User: A tyrosine sits amid the helices and loops of this site on a PqqD family protein from Bacteroidales.

Target: MRIKEGFKLRTVGNEYIVTGEGLGQVDFNKLIALNASAAYLWQQVEGQEFDESILAGLLAGKYDINAVIASQDAKDIIAEWLAAGIIE

Starting antibody Fv: VH: QVQLVQSGAEVKKPGASVKVSCKASGYTFTEAAMHWVRQAPGQGLEWMGRIIPEIGLIKYAPRLQDRVTMTRDTSTSTVYMELSSLRSEDTAVYYCARALGRDGLDYWGQGTTVTVSS VL: DVVMTQSPLSLPVTLGQPASISCKSSQSLVDGDGIIVLHWFQQRPGQSPRRLIYKASNRTSGVPDRFSGSGSGTDFTLKISRVEAEDVGVYYCMQDYQLPLTFGQGTRLEIK

Backbone model:
């Protein structure tokens, strides 16, 4: 998986959002709010191939949680990013 | 130094909703997860769910997922738990509890008694 | 779900005597780093639970050294070397190997 081209991470106040910029074929009618840890994950994997295992490892490293819980959480984040149309 | 202070006791009728707050202090609010655990009178402990406040990532107990909503406000270091469609079996003490890393639930709030009666 | 089974559920003890509480999990609680994600809590009458032991054997700061935890895999024990009056309450084991978090049924310790 990878983050699609044309998405940009922004800070608005104390929140993070993702906006679609310069994409001709993708309808980005809404902002995707990201929190600080989703922003962290975005920054670690932007421009790279990644999978659930990579995201789980980043979560486990940041929050010191065990691998099973990190994998459960990574699946949820991937499902959210897929539903929002920001990864491929 | 770590302190979790919960909102006061509530009495509700069946079918109503309740929202319990948990204000954290004495640590960086976004560095730890917050869990909700309840205890019916004379009973054991039941996990309700967890929020990671920094990322807004929530897991609910499957038995409650249709009726429970967890939120947070990072500007006030507060988490909330809302339980809807209350039943008499929801009468319990509701606790928030902090999890830092893999050390279990190291600090607990004082508990909020919710009584559901007709 | 990981099922946590405590025994005994009721534990009357004479002051100054030892007490032992067993907790069994339905699967191993050793994670990929070798960390045992099993914790013990004490709930005194009318109070919130407090963490006594974390990661099977580490005492929480301020917990008397008469409390000790042991075990690995699926079998865990909480021991009190000499029970005091302040130890009255309910003791729970809990796993955080996976969600949902699950607790044992509780062991009620009483002075007889």
């Amino acid at each position: 998986m990878r983050i699609k081209e044309g998405f940009k991470l922004r800070t608005v106040g104390n929140e993070y959002i993702v906006t679609g910029e310069g994409l001709g074929q993708v309808d980005f009618n809404k902002l995707i709010a990201l929190n600080a840890s989703a922003a962290y994950l975005w920054q670690q994997v932007e421009g790279q191939e990644f999978d659930e295992s990579i995201l789980a490892g980043l979560l486990a490293g940041k929050y010191d949680i065990n691998a099973v819980i990190a994998s459960q959480d990574a699946k949820d984040i991937i499902a959210e990013w897929l539903a929002a149309g920001i990864i491929e | 130094q770590v302190q979790l202070v919960q909102s006061g006791a509530e009495v509700k009728k069946p079918g109503a909703s309740v929202k319990v707050s948990c204000k954290a202090s004495g640590y960086t609010f976004t560095e730890a997860a917050m869990h909700w655990v309840r205890q019916a009178p004379g009973q054991g402990l039941e996990w309700m769910g967890r929020i990671i406040p920094e990322i807004g990532l929530i897991k609910y107990a499957p038995r409650l997922q249709d009726r429970v909503t967890m939120t947070r406000d990072t500007s006030t270091s507060t988490v909330y738990m809302e339980l809807s469609s209350l039943r008499s079996e929801d009468t319990a003490v509701y606790y928030c509890a902090r999890a830092l890393g893999r050390d279990g639930l190291d600090y607990w709030g004082q508990g909020t008694t919710v009584t559901v009666s007709s | 779900d990981v099922v946590m089974t405590q025994s005994p559920l009721s534990l009357p003890v004479t002051l100054g005597q030892p007490a032992s509480i067993s907790c069994k999990s339905s699967q191993s609680l050793v994670d990929g780093d070798g960390i045992i994600v099993l914790h013990w809590f004490q709930q005194r009458p009318g109070q919130s639970p407090r963490r006594l032991i974390y990661k099977a054997s580490n005492r929480t700061s301020g917990v008397p050294d008469r409390f000790s935890g042991s075990g690995s895999g699926t079998d865990f024990t909480l021991k009190i070397s000499r029970v005091e009056a302040e130890d009255v309450g309910v003791y729970y084991c809990m796993q955080d190997y996976q969600l949902p978090l699950t607790f044992g049924q509780g062991t009620r310790l009483e002075i007889k």

How do they meet?

Expert: That tyrosine, target Y63, touches heavy-chain I52 and E54. Heavy-chain R50, K59 and R102 form salt bridges with target D73, D76 and D64, while the light chain meets target N66, V68, I69 and Q72. Numbering is sequential along each chain. Every structure and binding outcome here is a prediction from modeling, not a measurement.

User: What would you anticipate from heavy-chain E54D/I55G?

Expert: A large predicted improvement, making this variant the baseline. Heavy-chain G55 trades isoleucine's contacts with target N35 and S37 for backbone-to-backbone hydrogen bonds with A36 and S37. Heavy-chain D54 still touches target Y63, without glutamate's hydrogen bond. Glycine may let CDR-H2 approach more closely, though neither mutation is isolated.

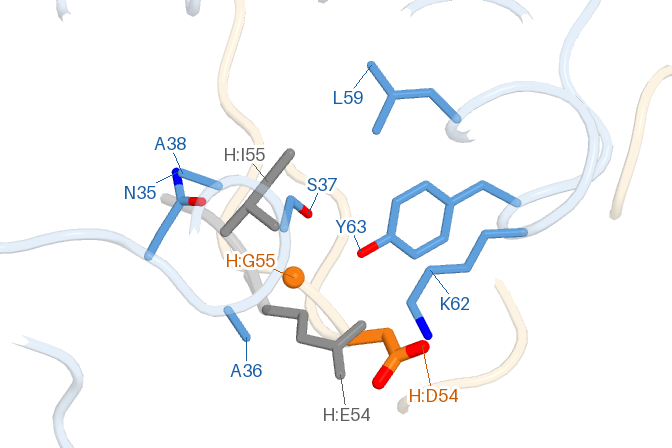
Heavy-chain E54D/I55G near target A36, S37 and Y63, with old side chains gray, new ones orange and target residues blue. These views use one predicted model apiece and draw its polar contacts as dashes; a bond that most other predictions lack is treated as absent in the text.

User: Is the interaction likely to be reinforced by heavy-chain E31D/A33S/R102K with light-chain V37F?

Expert: Yes, it is predicted to strengthen, and all four carry forward. Light-chain F37 reaches target N66, which valine does not, while light-chain D31 loses that contact. Heavy-chain K102 stays against target I65 and N66 without the D64 salt bridge. Heavy-chain positions 31 and 33 make no lasting contact, so the new ring is a plausible contributor.

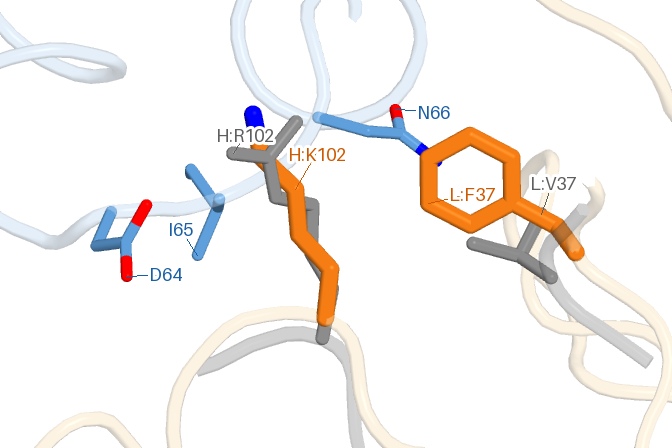
Heavy-chain R102K and light-chain V37F near target D64, I65 and N66.

User: Would heavy-chain G55I with light-chain F37A/L99F bind any differently from the baseline?

Expert: Yes, more weakly, by prediction. Heavy-chain I55 loses the backbone pairing with target A36 and S37, and light-chain A37 falls short of target N66. These losses apparently outweigh the added contact between light-chain F99 and target Q72.

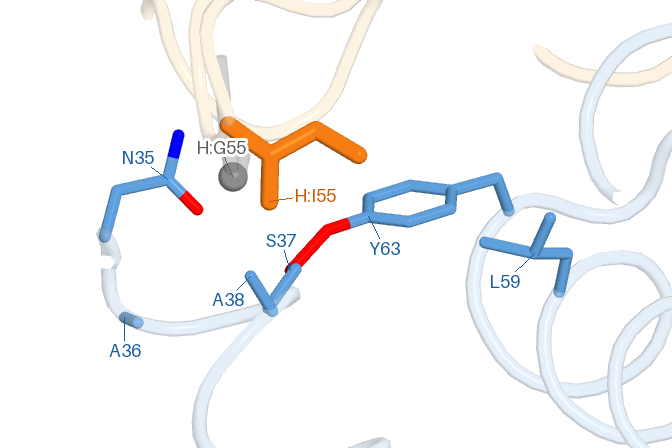
Heavy-chain G55I near target N35, A36, S37 and Y63.

User: What would you expect from heavy-chain D54L/L57R?

Expert: A steep predicted decline, with no reliable placement of the antibody. In the baseline, heavy-chain D54 contacts target Y63, and heavy-chain L57 rests against target S37 and D73. A long, charged arginine may fit poorly in leucine's place.

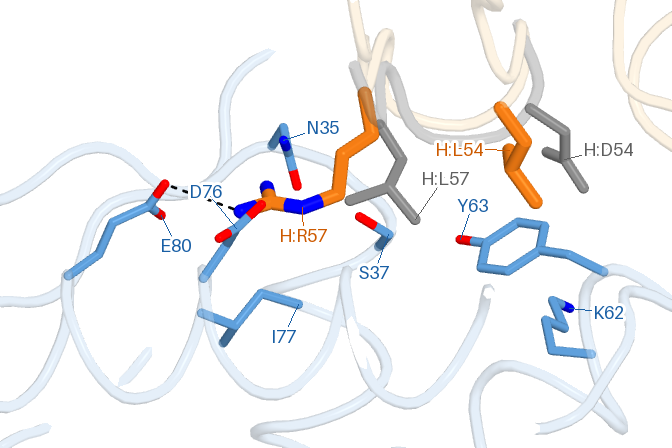
Heavy-chain D54L/L57R near target S37, Y63 and I77.

User: Is heavy-chain R50H/G56R/G101S likely to reinforce the interaction?

Expert: No, it is predicted to undermine it severely, and the bound arrangement is uncertain. Histidine, shorter and mostly neutral, probably cannot keep arginine's salt bridge to target D73. Both replaced glycines only graze the target in the baseline.

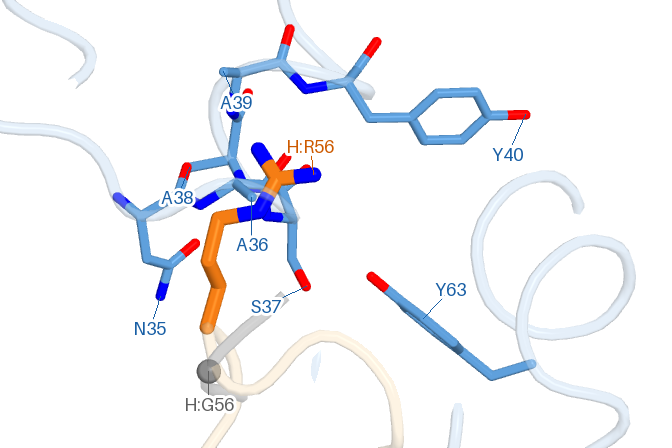
Heavy-chain G56R, overlaid on the baseline pose, near target N35 and S37.

User: Would heavy-chain I52Q/G55T/L57Q with light-chain Y97L change binding?

Expert: Yes, modeled binding is far weaker, with no trustworthy complex to inspect. The glutamines put polar groups where hydrophobic side chains meet target Y63, S37 and D73, and threonine may disturb the backbone pairing. The light-chain ring touching target V68 also goes.

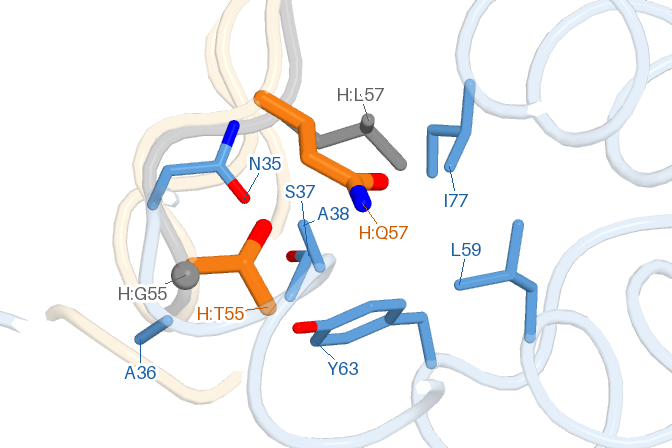
Heavy-chain G55T/L57Q, overlaid on the baseline pose, near target A36, S37 and Y63.

User: What outcome would you anticipate for heavy-chain L57E with light-chain L99Y?

Expert: A large predicted decline, without a dependable structure. Glutamate would bring negative charge beside target D73, suggesting repulsion. Replacing the light-chain leucine that lies against target I69 could also matter.

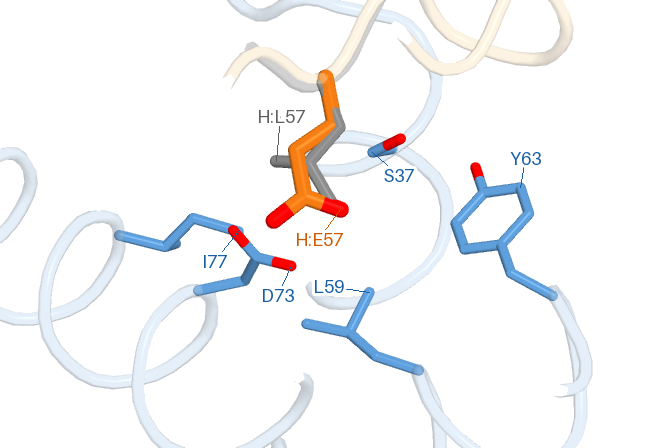
Heavy-chain L57E, overlaid on the baseline pose, near target S37, D73 and I77.

User: Is heavy-chain G55I with light-chain L99F likely to strengthen the interaction?

Expert: No, it is expected to weaken, even with light-chain F37 retained. Heavy-chain I55 keeps a backbone bond to target S37 but loses the one to A36, while light-chain F99 adds contact with target Q72. The lost bond seems the likelier cause.

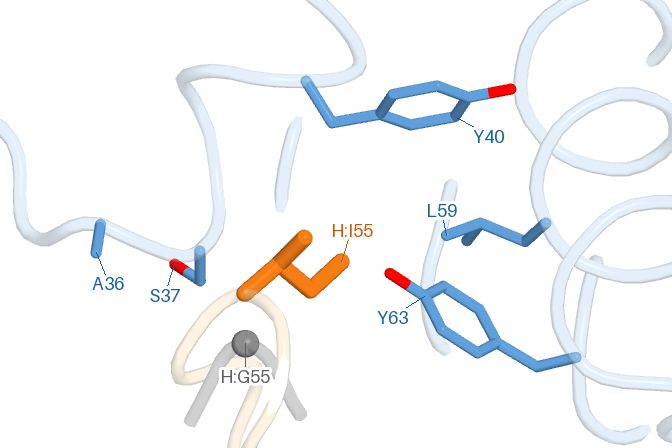
Heavy-chain G55I near target A36, S37 and Y63.

User: Would heavy-chain D54E/K102G with light-chain R59L bind differently?

Expert: Yes, more weakly in the model. Heavy-chain G102 has no side chain to lay against target I65 and N66, which may explain the drop. Heavy-chain E54 touches target Y63 but loses the backbone hydrogen bond, and light-chain position 59 stays off the interface.

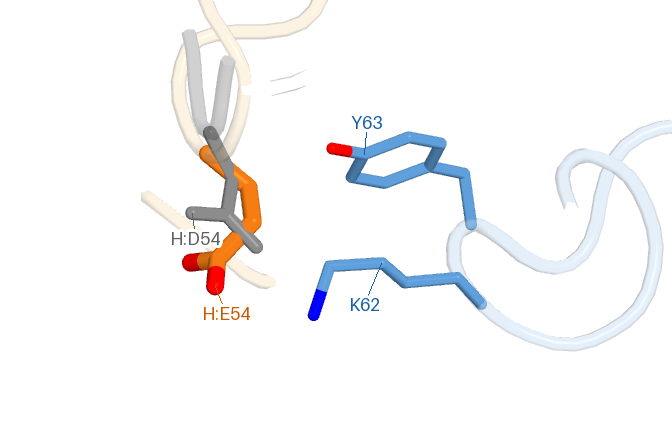
Heavy-chain D54E near target K62 and Y63.

User: What would heavy-chain D54I/K59R/G101Y do to binding?

Expert: It declines sharply in the prediction. Heavy-chain I54 loses the backbone bond to target Y63, yet heavy-chain R59 keeps the bridge to target D76 and adds contacts with Q72. Heavy-chain Y101 only brushes target D64. These contacts do not explain so large a fall.

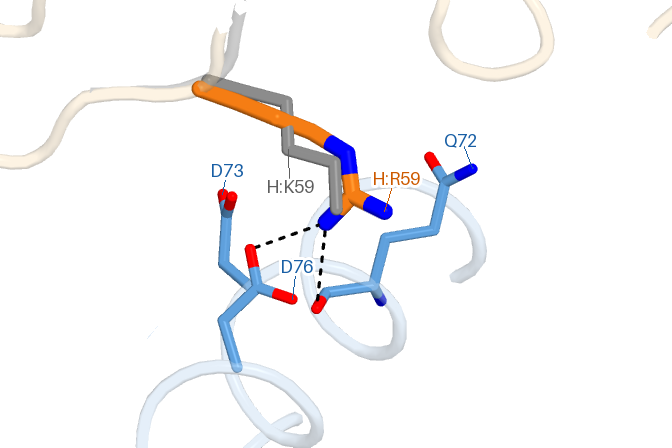
Heavy-chain K59R near target Q72, D73 and D76.

User: Is light-chain F37W/D96L/L99Y likely to reinforce binding?

Expert: No, it is predicted to undermine it greatly, leaving the antibody's position unresolved. The original residues meet target N66, I69 and Q72. Larger aromatics and a hydrophobic replacement for aspartate may disrupt that fit.

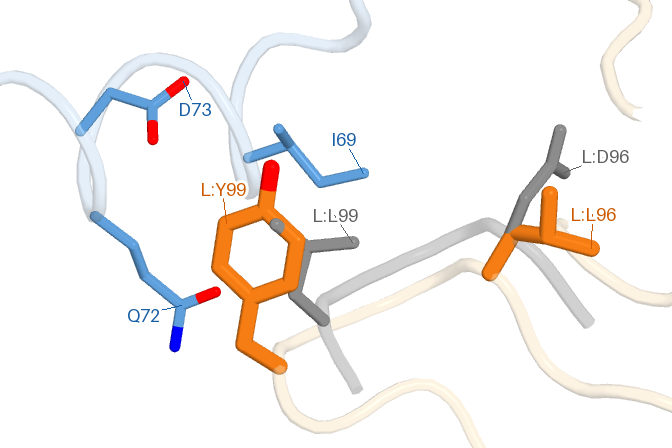
Light-chain D96L/L99Y near target I69, Q72 and D73.

User: Would heavy-chain G56N/A99Q with light-chain L99F bind any differently?

Expert: Yes, more strongly by prediction, and this variant becomes the baseline. Heavy-chain N56 gains a backbone hydrogen bond to target N35, and heavy-chain L57 now reaches target Y63. Light-chain F99 lies against target Q72 as well as I69, while heavy-chain Q99 makes no persistent contact. Credit cannot be divided, but phenylalanine's presence here suggests that its earlier partners, notably heavy-chain G55I, account for those declines.

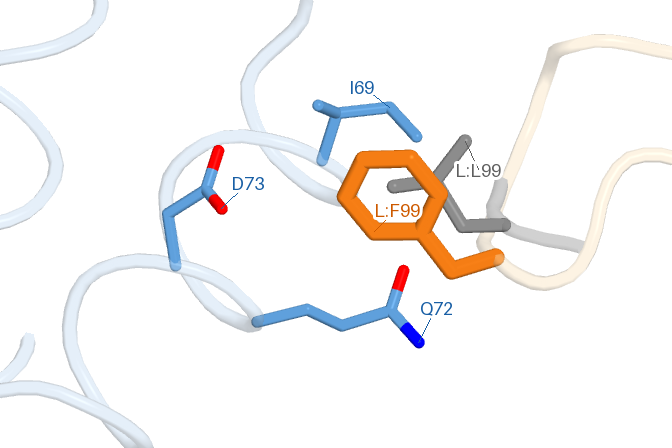
Light-chain L99F near target I69, Q72 and D73.

User: What would you expect from heavy-chain R50E/K102V with light-chain F37H/F99L?

Expert: A large predicted decline, with no convincing bound structure. In this baseline, heavy-chain R50 and K102 form salt bridges with target D73 and D64. Both positive charges disappear, and glutamate probably repels target D73. The light-chain phenylalanines against target N66 and Q72 go too.

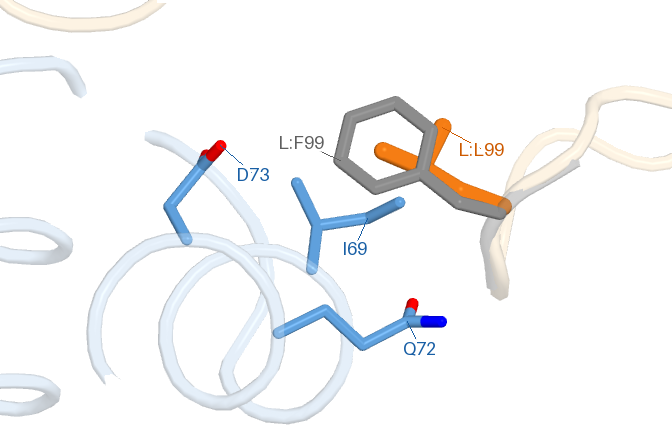
Light-chain F99L, overlaid on the baseline pose, near target I69 and Q72.

User: Is the interaction likely to be reinforced by heavy-chain G55I/K102T with light-chain F37L/F99L?

Expert: No, it is computed to be much weaker. Heavy-chain I55 loses the bond to target A36, and heavy-chain T102 trades target D64 and I65 for N66. The light-chain leucines still touch target N66 and I69 but cover less of Q72. Several losses plausibly add up.

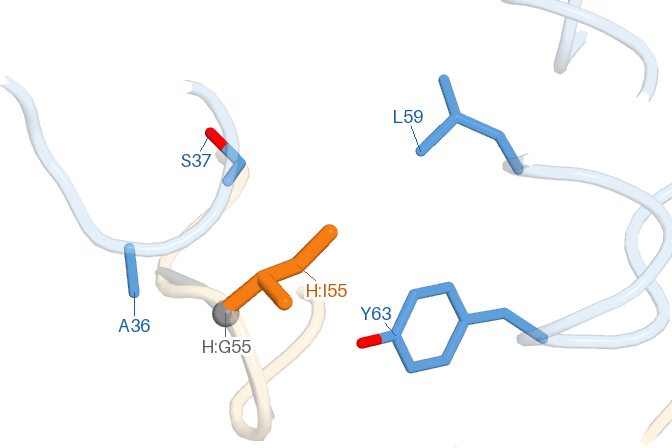
Heavy-chain G55I near target A36, S37, L59 and Y63.

User: Would heavy-chain G55Y/N56H with light-chain Y97M alter binding?

Expert: Yes, predicted binding is far weaker. Heavy-chain Y55 keeps both backbone pairings and touches more of the target, so those bonds alone are not enough. Heavy-chain H56 and D54 lose their backbone bonds to target N35 and Y63, and light-chain M97 loses target V68. Bulk at heavy-chain position 55 may unsettle its neighbors.

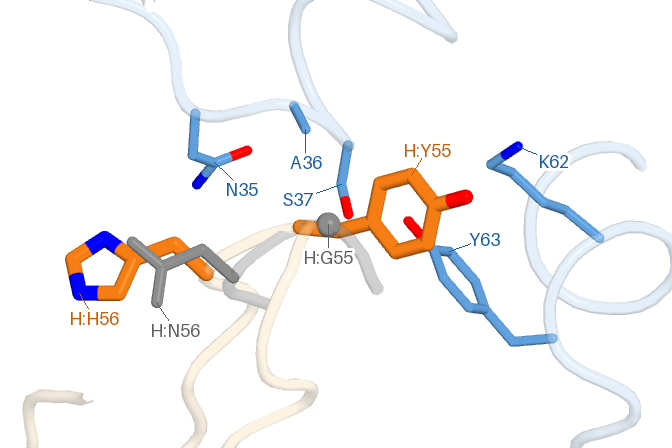
Heavy-chain G55Y/N56H near target N35, A36, S37 and Y63.

User: Which design comes out best overall?

Expert: The one carrying heavy-chain E31D/A33S/E54D/I55G/G56N/A99Q/R102K and light-chain V37F/L99F. It is predicted to bind far better than the start, with a confidently modeled interface.

Final design: VH: QVQLVQSGAEVKKPGASVKVSCKASGYTFTDASMHWVRQAPGQGLEWMGRIIPDGNLIKYAPRLQDRVTMTRDTSTSTVYMELSSLRSEDTAVYYCARQLGKDGLDYWGQGTTVTVSS VL: DVVMTQSPLSLPVTLGQPASISCKSSQSLVDGDGIIFLHWFQQRPGQSPRRLIYKASNRTSGVPDRFSGSGSGTDFTLKISRVEAEDVGVYYCMQDYQFPLTFGQGTRLEIK

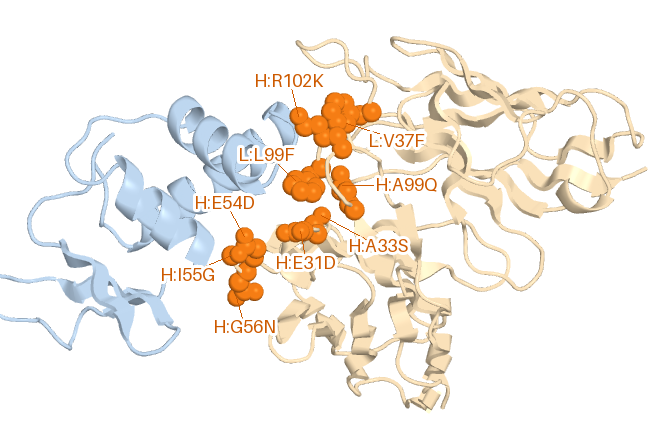
The final complex, with the target pale blue, the binder pale orange and side chains that differ from the start as orange spheres.

User: What does this target want from a binder?

Expert: The predictions favor a close-fitting CDR-H2. Heavy-chain G55 pairs with the backbone of target A36 and S37, flanked by small, polar heavy-chain D54 and N56 at target Y63 and N35. Hydrophobic heavy-chain I52 and L57 lie against that tyrosine, and positive heavy-chain R50, K59 and K102 complement target D73, D76 and D64.

They also favor aromatic light-chain F37, Y97 and F99 across target N66, V68, I69 and Q72, with light-chain D96 adding a backbone bond to target N66.

Because the mutations come in groups, individual preferences remain inferences. The predictions argue against larger residues at heavy-chain 55, polar or charged ones at 57, hydrophobic ones at 54, and losing positive charge at 50 or 102. At light-chain 99, they favor phenylalanine over tyrosine.